# A nanobody against a bacterial HD-GYP domain-containing protein

The starting design was a nanobody that lay across helices and loops of a bacterial HD-GYP domain-containing protein, using all three CDRs and part of its framework. Structures and outcomes alike are predictions, with no experimental measurements behind them.

Target: MALGDVYDALISRRVYKPPFSHRRAVEIIQEGRGGHFDPQVVDAFIACQEDLRQIALAHANHQDELEALEQTDDRRLTYSR

Starting nanobody: QVQLVESGGGSVQAGGSLRLSCAASGVTSGIYEMGWFRQAPGKQREFVAAIDVGYGDTYYADSVKGRFTITRDNAKNTMYLQMDSLKPEDTAVYYCNANGINPGGHIAEYWGQGTQVTVSS

Computed backbone of the complex, before any changes:
Amino acid sequence: MALGDVYDALISRRVYKPPFSHRRAVEIIQEGRGGHFDPQVVDAFIACQEDLRQIALAHANHQDELEALEQTDDRRLTYSR
Amino acid sequence: QVQLVESGGGSVQAGGSLRLSCAASGVTSGIYEMGWFRQAPGKQREFVAAIDVGYGDTYYADSVKGRFTITRDNAKNTMYLQMDSLKPEDTAVYYCNANGINPGGHIAEYWGQGTQVTVSS
């Protein structure tokens, strides 16, 4: 439940910043495993992450949200080095 | 739960440089993104730059690309904004911003109090 809300917030359009990609959103959640989030809940989220991505794609309202959810390749993530 | 303290603001002539700092303290382990916004008198607050805490990806408003550089010192939980080639239109109050996951497992957004930057011609 709480992880679903966190994931949705991370991949949603923000007025002033691009949404996080699906991959980056999952990484942020994984970094909270055992600290901010129950490990079992994180593991369940990881196991169903593709289903969650597909649900988010079906409800996306903006082009940048669609692009962020469709961007699953590391080479498409921008690194500033 | 997170405190953000800006410093480094001031007055400079056009073409000059300033470096802003934002120190984060408190429960900072959940912060995944930091950034800068600015608000000039009579205008809406606008995005300036952001940095991903994990991998260091940076994002810039078009109006500052090539002139401003955002960086972060992970050891100090401090973010910097190097502002070069300053123009009078850069005059504004600059706000530090952070996004994170609080101890309750919810998204939280934090703001500093702002620091004035004035660029005179």

Numbering is sequential along each chain. The binder's Tyr32 (CDR1) rested on target Leu10, Phe20 and Ile28, while in CDR3 Ile107 covered target Val6, Ala9 and Leu10, and Ile101 met target His36 and Phe37. Binder Glu33 (CDR1) formed salt bridges with target Arg14 and Lys17, as Asp52 (CDR2) did with target Arg24. The framework's Phe37 and Phe47 leaned on target Tyr16 and Lys17.

1. Tyrosine in place of Glu33, with aspartate in place of Glu109, made the binder less sticky in the prediction. Glu109 in CDR3 had only grazed target Tyr16, so losing the acid beside target Arg14 and Lys17 seemed the likelier cause, though no reliable structure emerged.

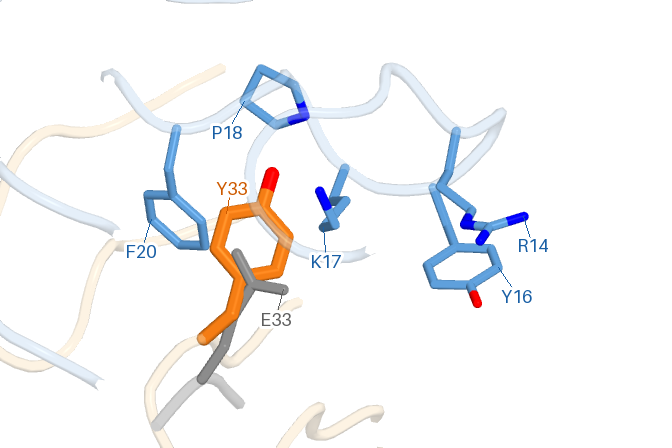
Tyrosine (orange) in place of binder Glu33 (gray), with target residues including Arg14, Lys17 and Phe20 in blue. Dashes in these pictures mark polar contacts in a single prediction; the text counts only contacts that most of the models share.

2. With aspartate in place of both Gly30 and Glu33, predicted binding was about preserved. Gly30 had scarcely reached target His36. The new geometry was uncertain, but the shorter acid at 33 may still have suited target Arg14 and Lys17. The starting design remained the incumbent.

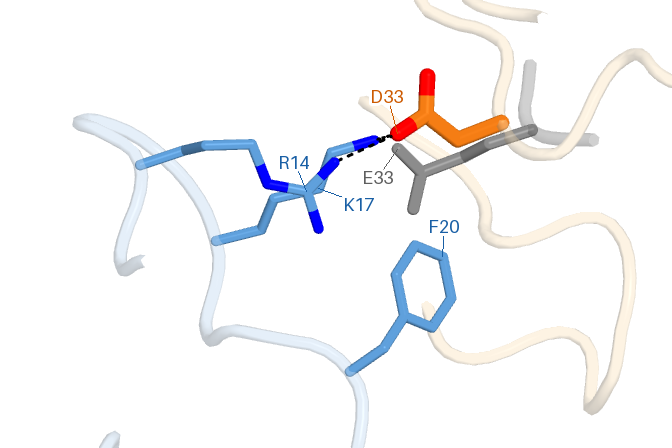
Aspartate in place of binder Glu33, with target Arg14, Lys17 and Phe20.

3. The outcome of phenylalanine in place of Tyr32 and aspartate in place of Tyr55 was no real change in computed binding. Phe32 kept the contacts with target Leu10, Phe20 and Ile28, suggesting that the hydroxyl was dispensable. In CDR2, Tyr55 had lain against target Arg24 and Glu27, whereas aspartate only brushed Arg24. Neither change was kept.

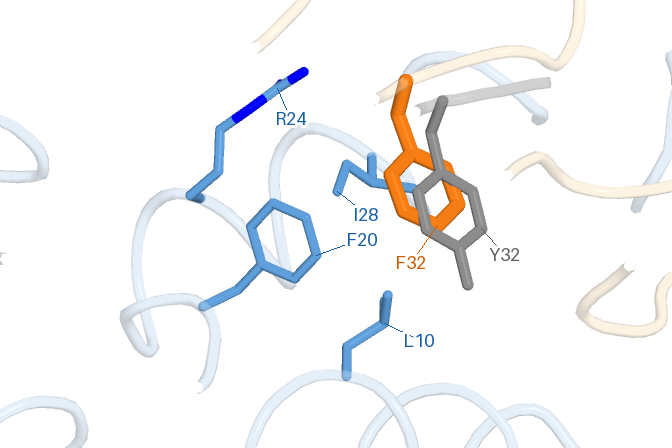
Phenylalanine in place of binder Tyr32, with target Leu10, Phe20 and Ile28.

4. Binding with arginine in place of Glu33 and aspartate in place of Tyr55 was predicted to be weaker. The complex could not be modelled confidently. Since Asp55 had just been tolerated, suspicion fell on the arginine, which target Arg14 and Lys17 should repel.

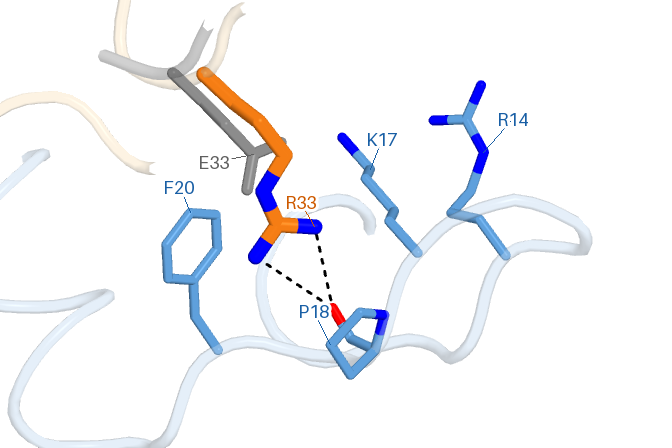
Arginine in place of binder Glu33, with target Arg14, Lys17 and Phe20.

5. Histidine in place of Gly56 and methionine in place of Ile107 left the modelled binder about as sticky, and were not kept. Gly56 had made no lasting contact. Methionine might cover target Val6, Ala9 and Leu10 much as isoleucine had, but its placement was uncertain.

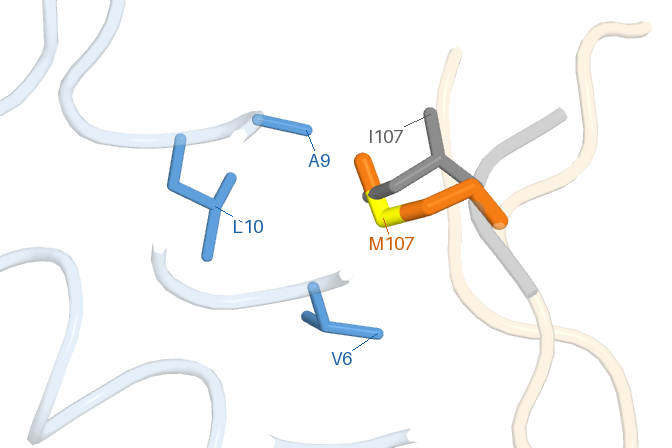
Methionine in place of binder Ile107, with target Val6, Ala9 and Leu10.

6. With histidine in place of Tyr55 and proline in place of Ile107, expected binding diminished. There was no dependable structure to interpret. Proline may have bent CDR3 away from the target's hydrophobic patch, or histidine may have fitted target Arg24 and Glu27 poorly.

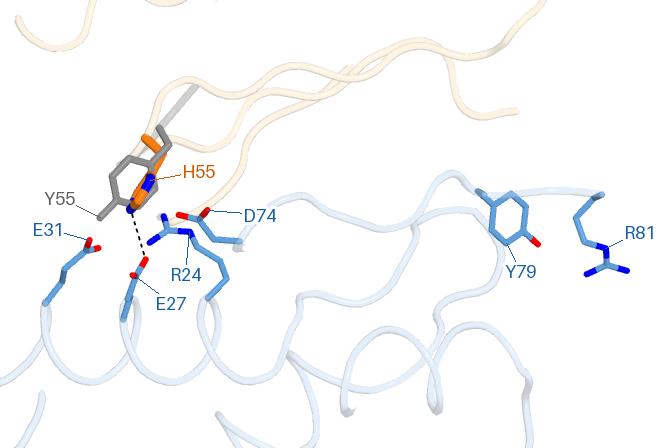
Histidine in place of binder Tyr55, with target Arg24, Glu27 and Glu31.

7. The outcome of threonine in place of Asp57 and aspartate in place of Asn99 was a predicted gain in binding, giving a new incumbent. Position 57 had no steady contact either way. In CDR3, Asn99 had merely skimmed target Arg14 and Lys17, while Asp99 formed salt bridges with both, making it the likelier contributor. The binder also shifted: Glu33 gave up those same partners and hydrogen-bonded to target Tyr79, against which binder Phe47 and Ala50 settled.

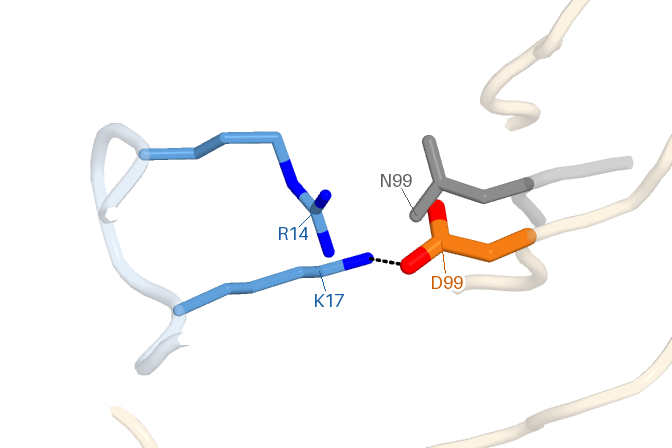
Aspartate in place of binder Asn99, with target Arg14 and Lys17.

8. Computed binding with serine in place of Asp52 and phenylalanine in place of Tyr55 was weaker. Serine lost the salt bridge to target Arg24. Phe55 still touched target Glu27, but lost tyrosine's hydrogen bond to it and the packing against target Arg24 and Arg75. Either change could have been responsible.

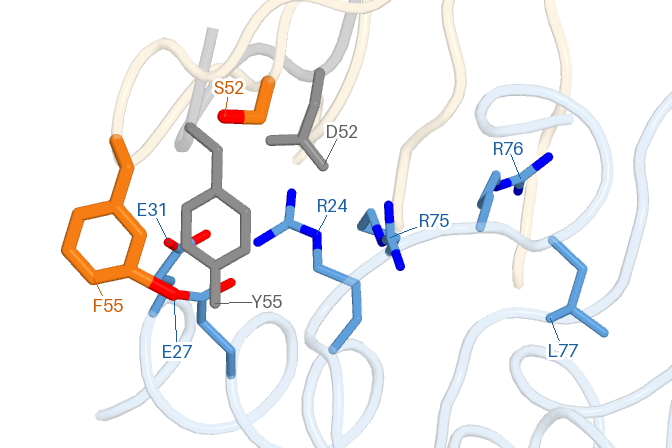
Phenylalanine and serine in place of binder Tyr55 and Asp52, with target Arg24, Glu27 and Arg75.

9. Leucine in place of Tyr55 and asparagine in place of Pro103 rendered the binder stickier in the prediction, and both were carried forward. Leu55 retained only target Arg24 among tyrosine's partners, and position 103 in CDR3 stayed at the fringe of target His36. The contacts did not explain the gain.

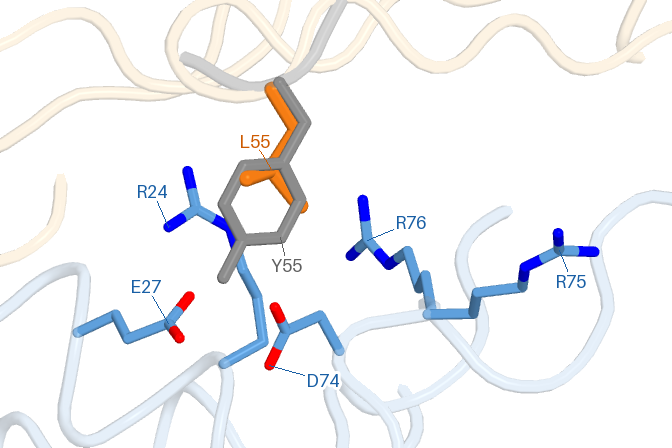
Leucine in place of binder Tyr55, with target Arg24, Glu27 and Arg75.

10. With glutamine in place of Glu33 and valine in place of Ala50, modelled binding diminished. In the incumbent, Glu33 paired with target Arg76 and hydrogen-bonded to Tyr79; neutral glutamine turned to target Arg14 and Phe20. Binder positions 47 and 50 also lost Tyr79, so the missing charge or valine's bulk may have loosened the hold on that loop.

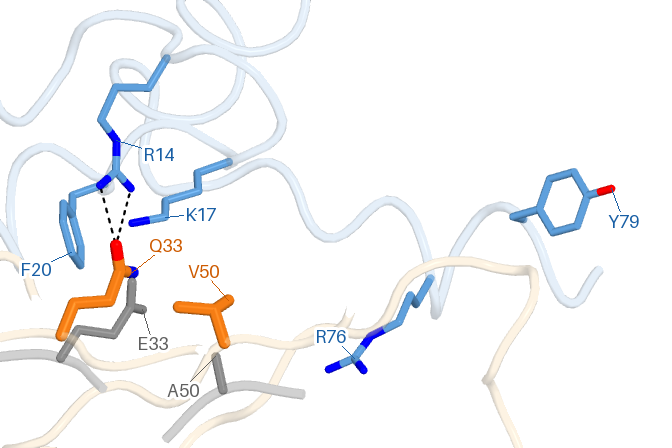
Glutamine and valine in place of binder Glu33 and Ala50, with target Arg14, Arg76 and Tyr79.

11. The outcome of tyrosine in place of Gly30 and serine in place of Gly54 was a gain in computed binding, and this became the incumbent. Gly30 had offered a backbone hydrogen bond to target His36; tyrosine lay against His36 and Glu31 and hydrogen-bonded to the latter. Gly54 had hardly touched target Arg24, whereas serine hydrogen-bonded to both Arg24 and Glu31. Both new side chains plausibly helped by reaching unused polar groups.

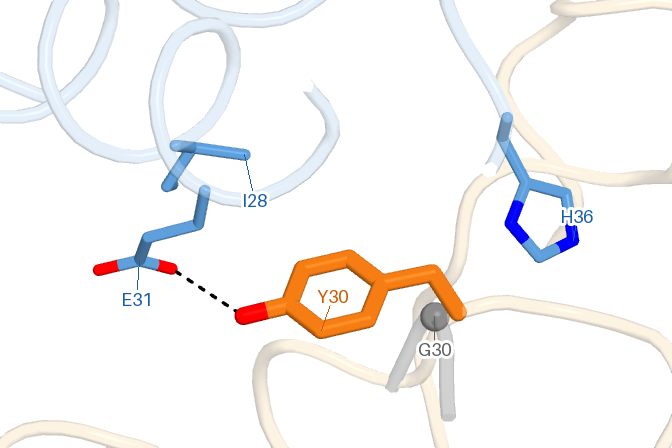
Tyrosine in place of binder Gly30, with target Ile28, Glu31 and His36.

12. Binding with serine in place of Tyr30 and tyrosine in place of Asp99 was predicted to be far weaker. No trustworthy structure resulted, but the design removed both the ring lying on target Glu31 and His36 and the charge facing target Arg14 and Lys17, where tyrosine may also have been too bulky.

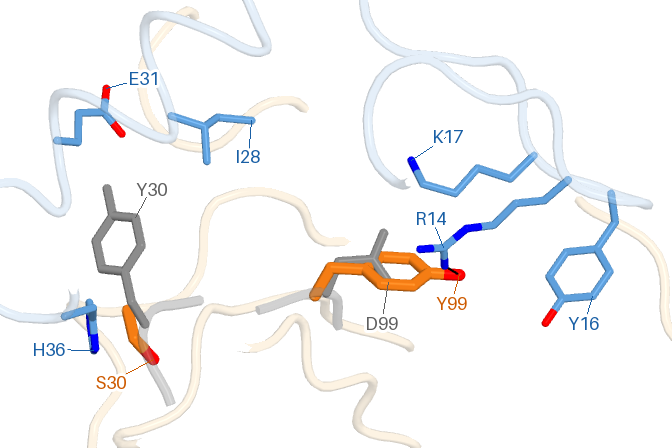
Tyrosine and serine in place of binder Asp99 and Tyr30, with target Arg14, Lys17, Glu31 and His36.

13. Aspartate in place of Ser29 and phenylalanine in place of Tyr32 made the modelled binder stickier, and both were kept. The contacts gave no clear reason: position 29 still only grazed target His36, and the ring still sat on target Leu10, Phe20 and Ile28. Phenylalanine suits that greasy patch, but had brought no gain alongside Asp55 in design 3.

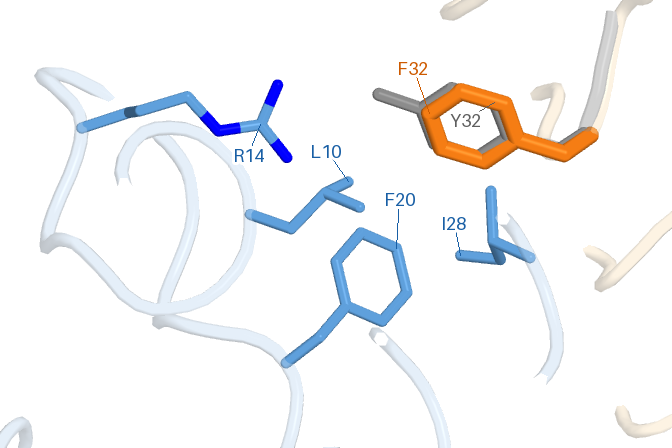
Phenylalanine in place of binder Tyr32, with target Leu10, Arg14, Phe20 and Ile28.

14. With aspartate in place of Leu55 and alanine in place of Tyr59, predicted binding diminished. Position 55 traded packing against target Arg24 and Arg75 for a salt bridge to Arg76, while binder Glu33 lost its own bridge there and Ser54 lost its hydrogen bonds. Alanine also removed the CDR2 ring resting on target Arg76 and Tyr79. These losses apparently outweighed the new contacts.

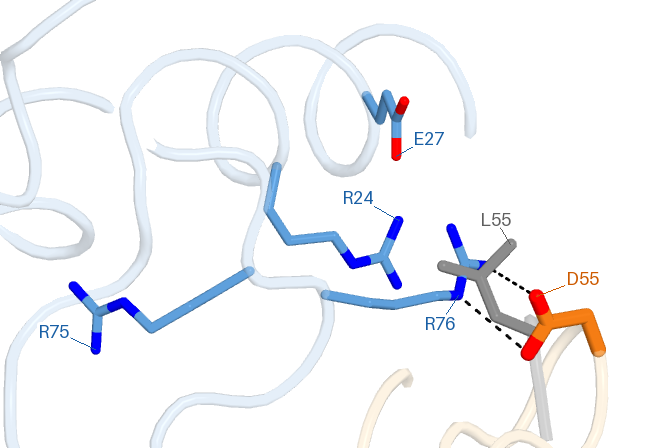
Aspartate in place of binder Leu55, with target Arg24, Arg75 and Arg76.

15. The outcome of glycine in place of Glu33 and aspartate in place of Asn103 was a loss in expected binding. Glycine gave up the contacts with target Phe20, Arg76 and Tyr79, and Asp103 lacked the hydrogen bond that asparagine had by then formed with target His36. Both may have mattered.

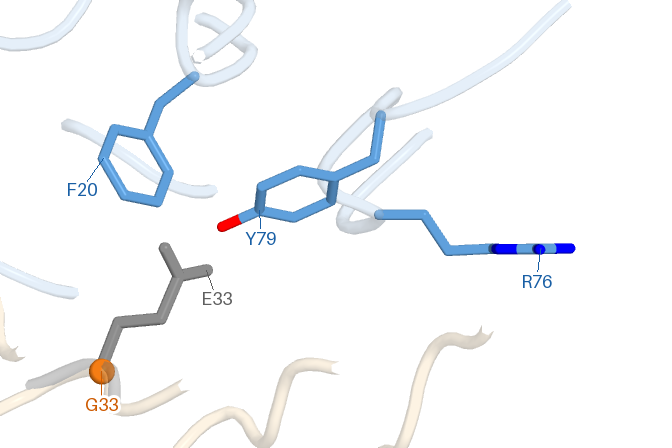
Glycine in place of binder Glu33, with target Phe20, Arg76 and Tyr79.

16. Computed binding with serine in place of Asp99 and leucine in place of Gly105 was about the same, so the incumbent stood. The salt bridges to target Arg14 and Lys17 gave way to a hydrogen bond with Lys17. Leucine reached target Ala2 and Phe37, where glycine had offered little, and this added packing may have compensated.

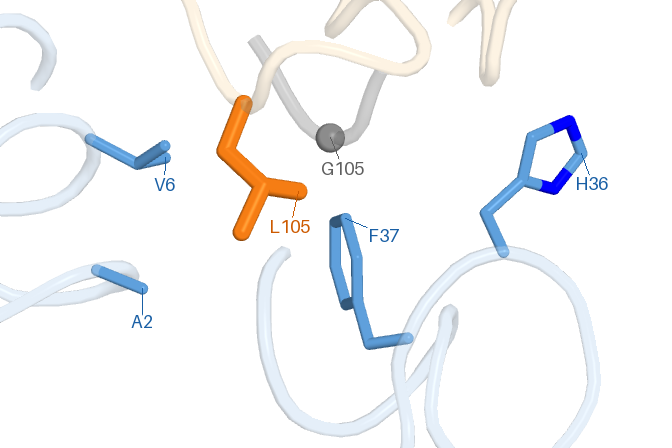
Leucine in place of binder Gly105, with target Ala2, Val6, His36 and Phe37.

17. Arginine in place of Asp99 and asparagine in place of Gly105 rendered the binder far less sticky in the prediction. Asn105 rested against target Phe37, but Arg99 put positive charge beside target Arg14 and Lys17, and binder Glu33 exchanged target Arg76 for Lys17. Repulsion where salt bridges had been was the likeliest cause.

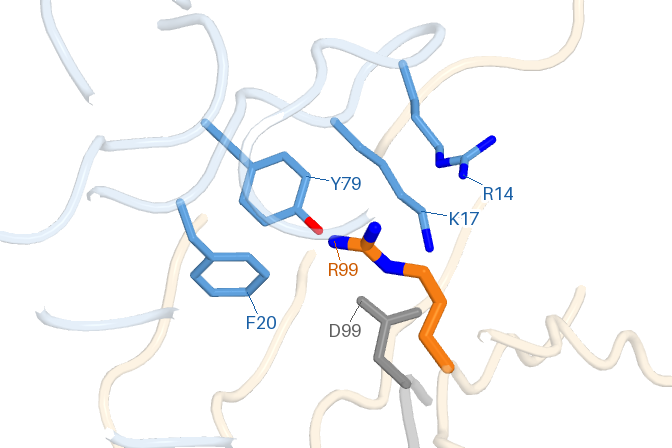
Arginine in place of binder Asp99, with target Arg14, Lys17, Phe20 and Tyr79.

The best overall was design 13, carrying Asp29, Tyr30, Phe32, Ser54, Leu55, Thr57, Asp99 and Asn103. It was predicted to bind far better than the starting nanobody, with moderate confidence in the modelled interface.

Final nanobody: QVQLVESGGGSVQAGGSLRLSCAASGVTDYIFEMGWFRQAPGKQREFVAAIDVSLGTTYYADSVKGRFTITRDNAKNTMYLQMDSLKPEDTAVYYCNADGINNGGHIAEYWGQGTQVTVSS

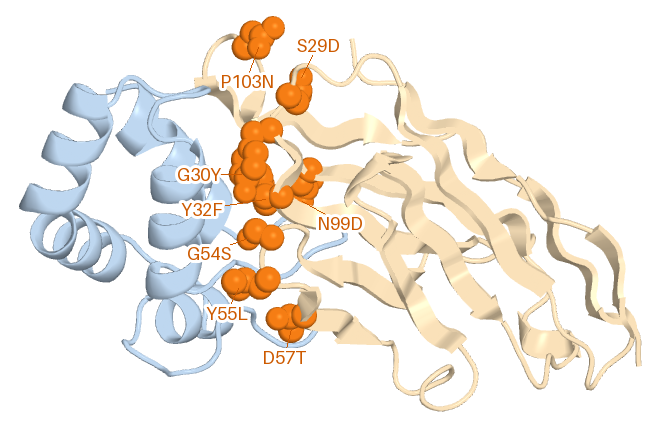
The whole final complex, with the target pale blue, the binder pale orange and side chains that differ from the start as orange spheres.

The predictions favored binder acids facing the target's basic residues: Asp99 at Arg14 and Lys17, Glu33 at Arg76, and Asp52 at Arg24. They also favored hydrophobic cover, with an aromatic ring at 32 on target Leu10, Phe20 and Ile28, and a nonpolar chain at 107 on target Val6, Ala9 and Leu10. Around these, the preferred design had Tyr30 and Ser54 offering hydrogen bonds to target Glu31, Leu55 against target Arg24 and Arg75, Tyr59 on target Arg76 and Tyr79, and Ile101 and Asn103 at target His36.

The predictions most disfavored designs with arginine or tyrosine at binder position 99, although serine was tolerated there alongside Leu105. Designs that lost the acid at 33 or 52, removed the ring at 59 or put proline at 107 also fared worse. Because every design carried a pair of changes, these preferences for individual positions remain inferences.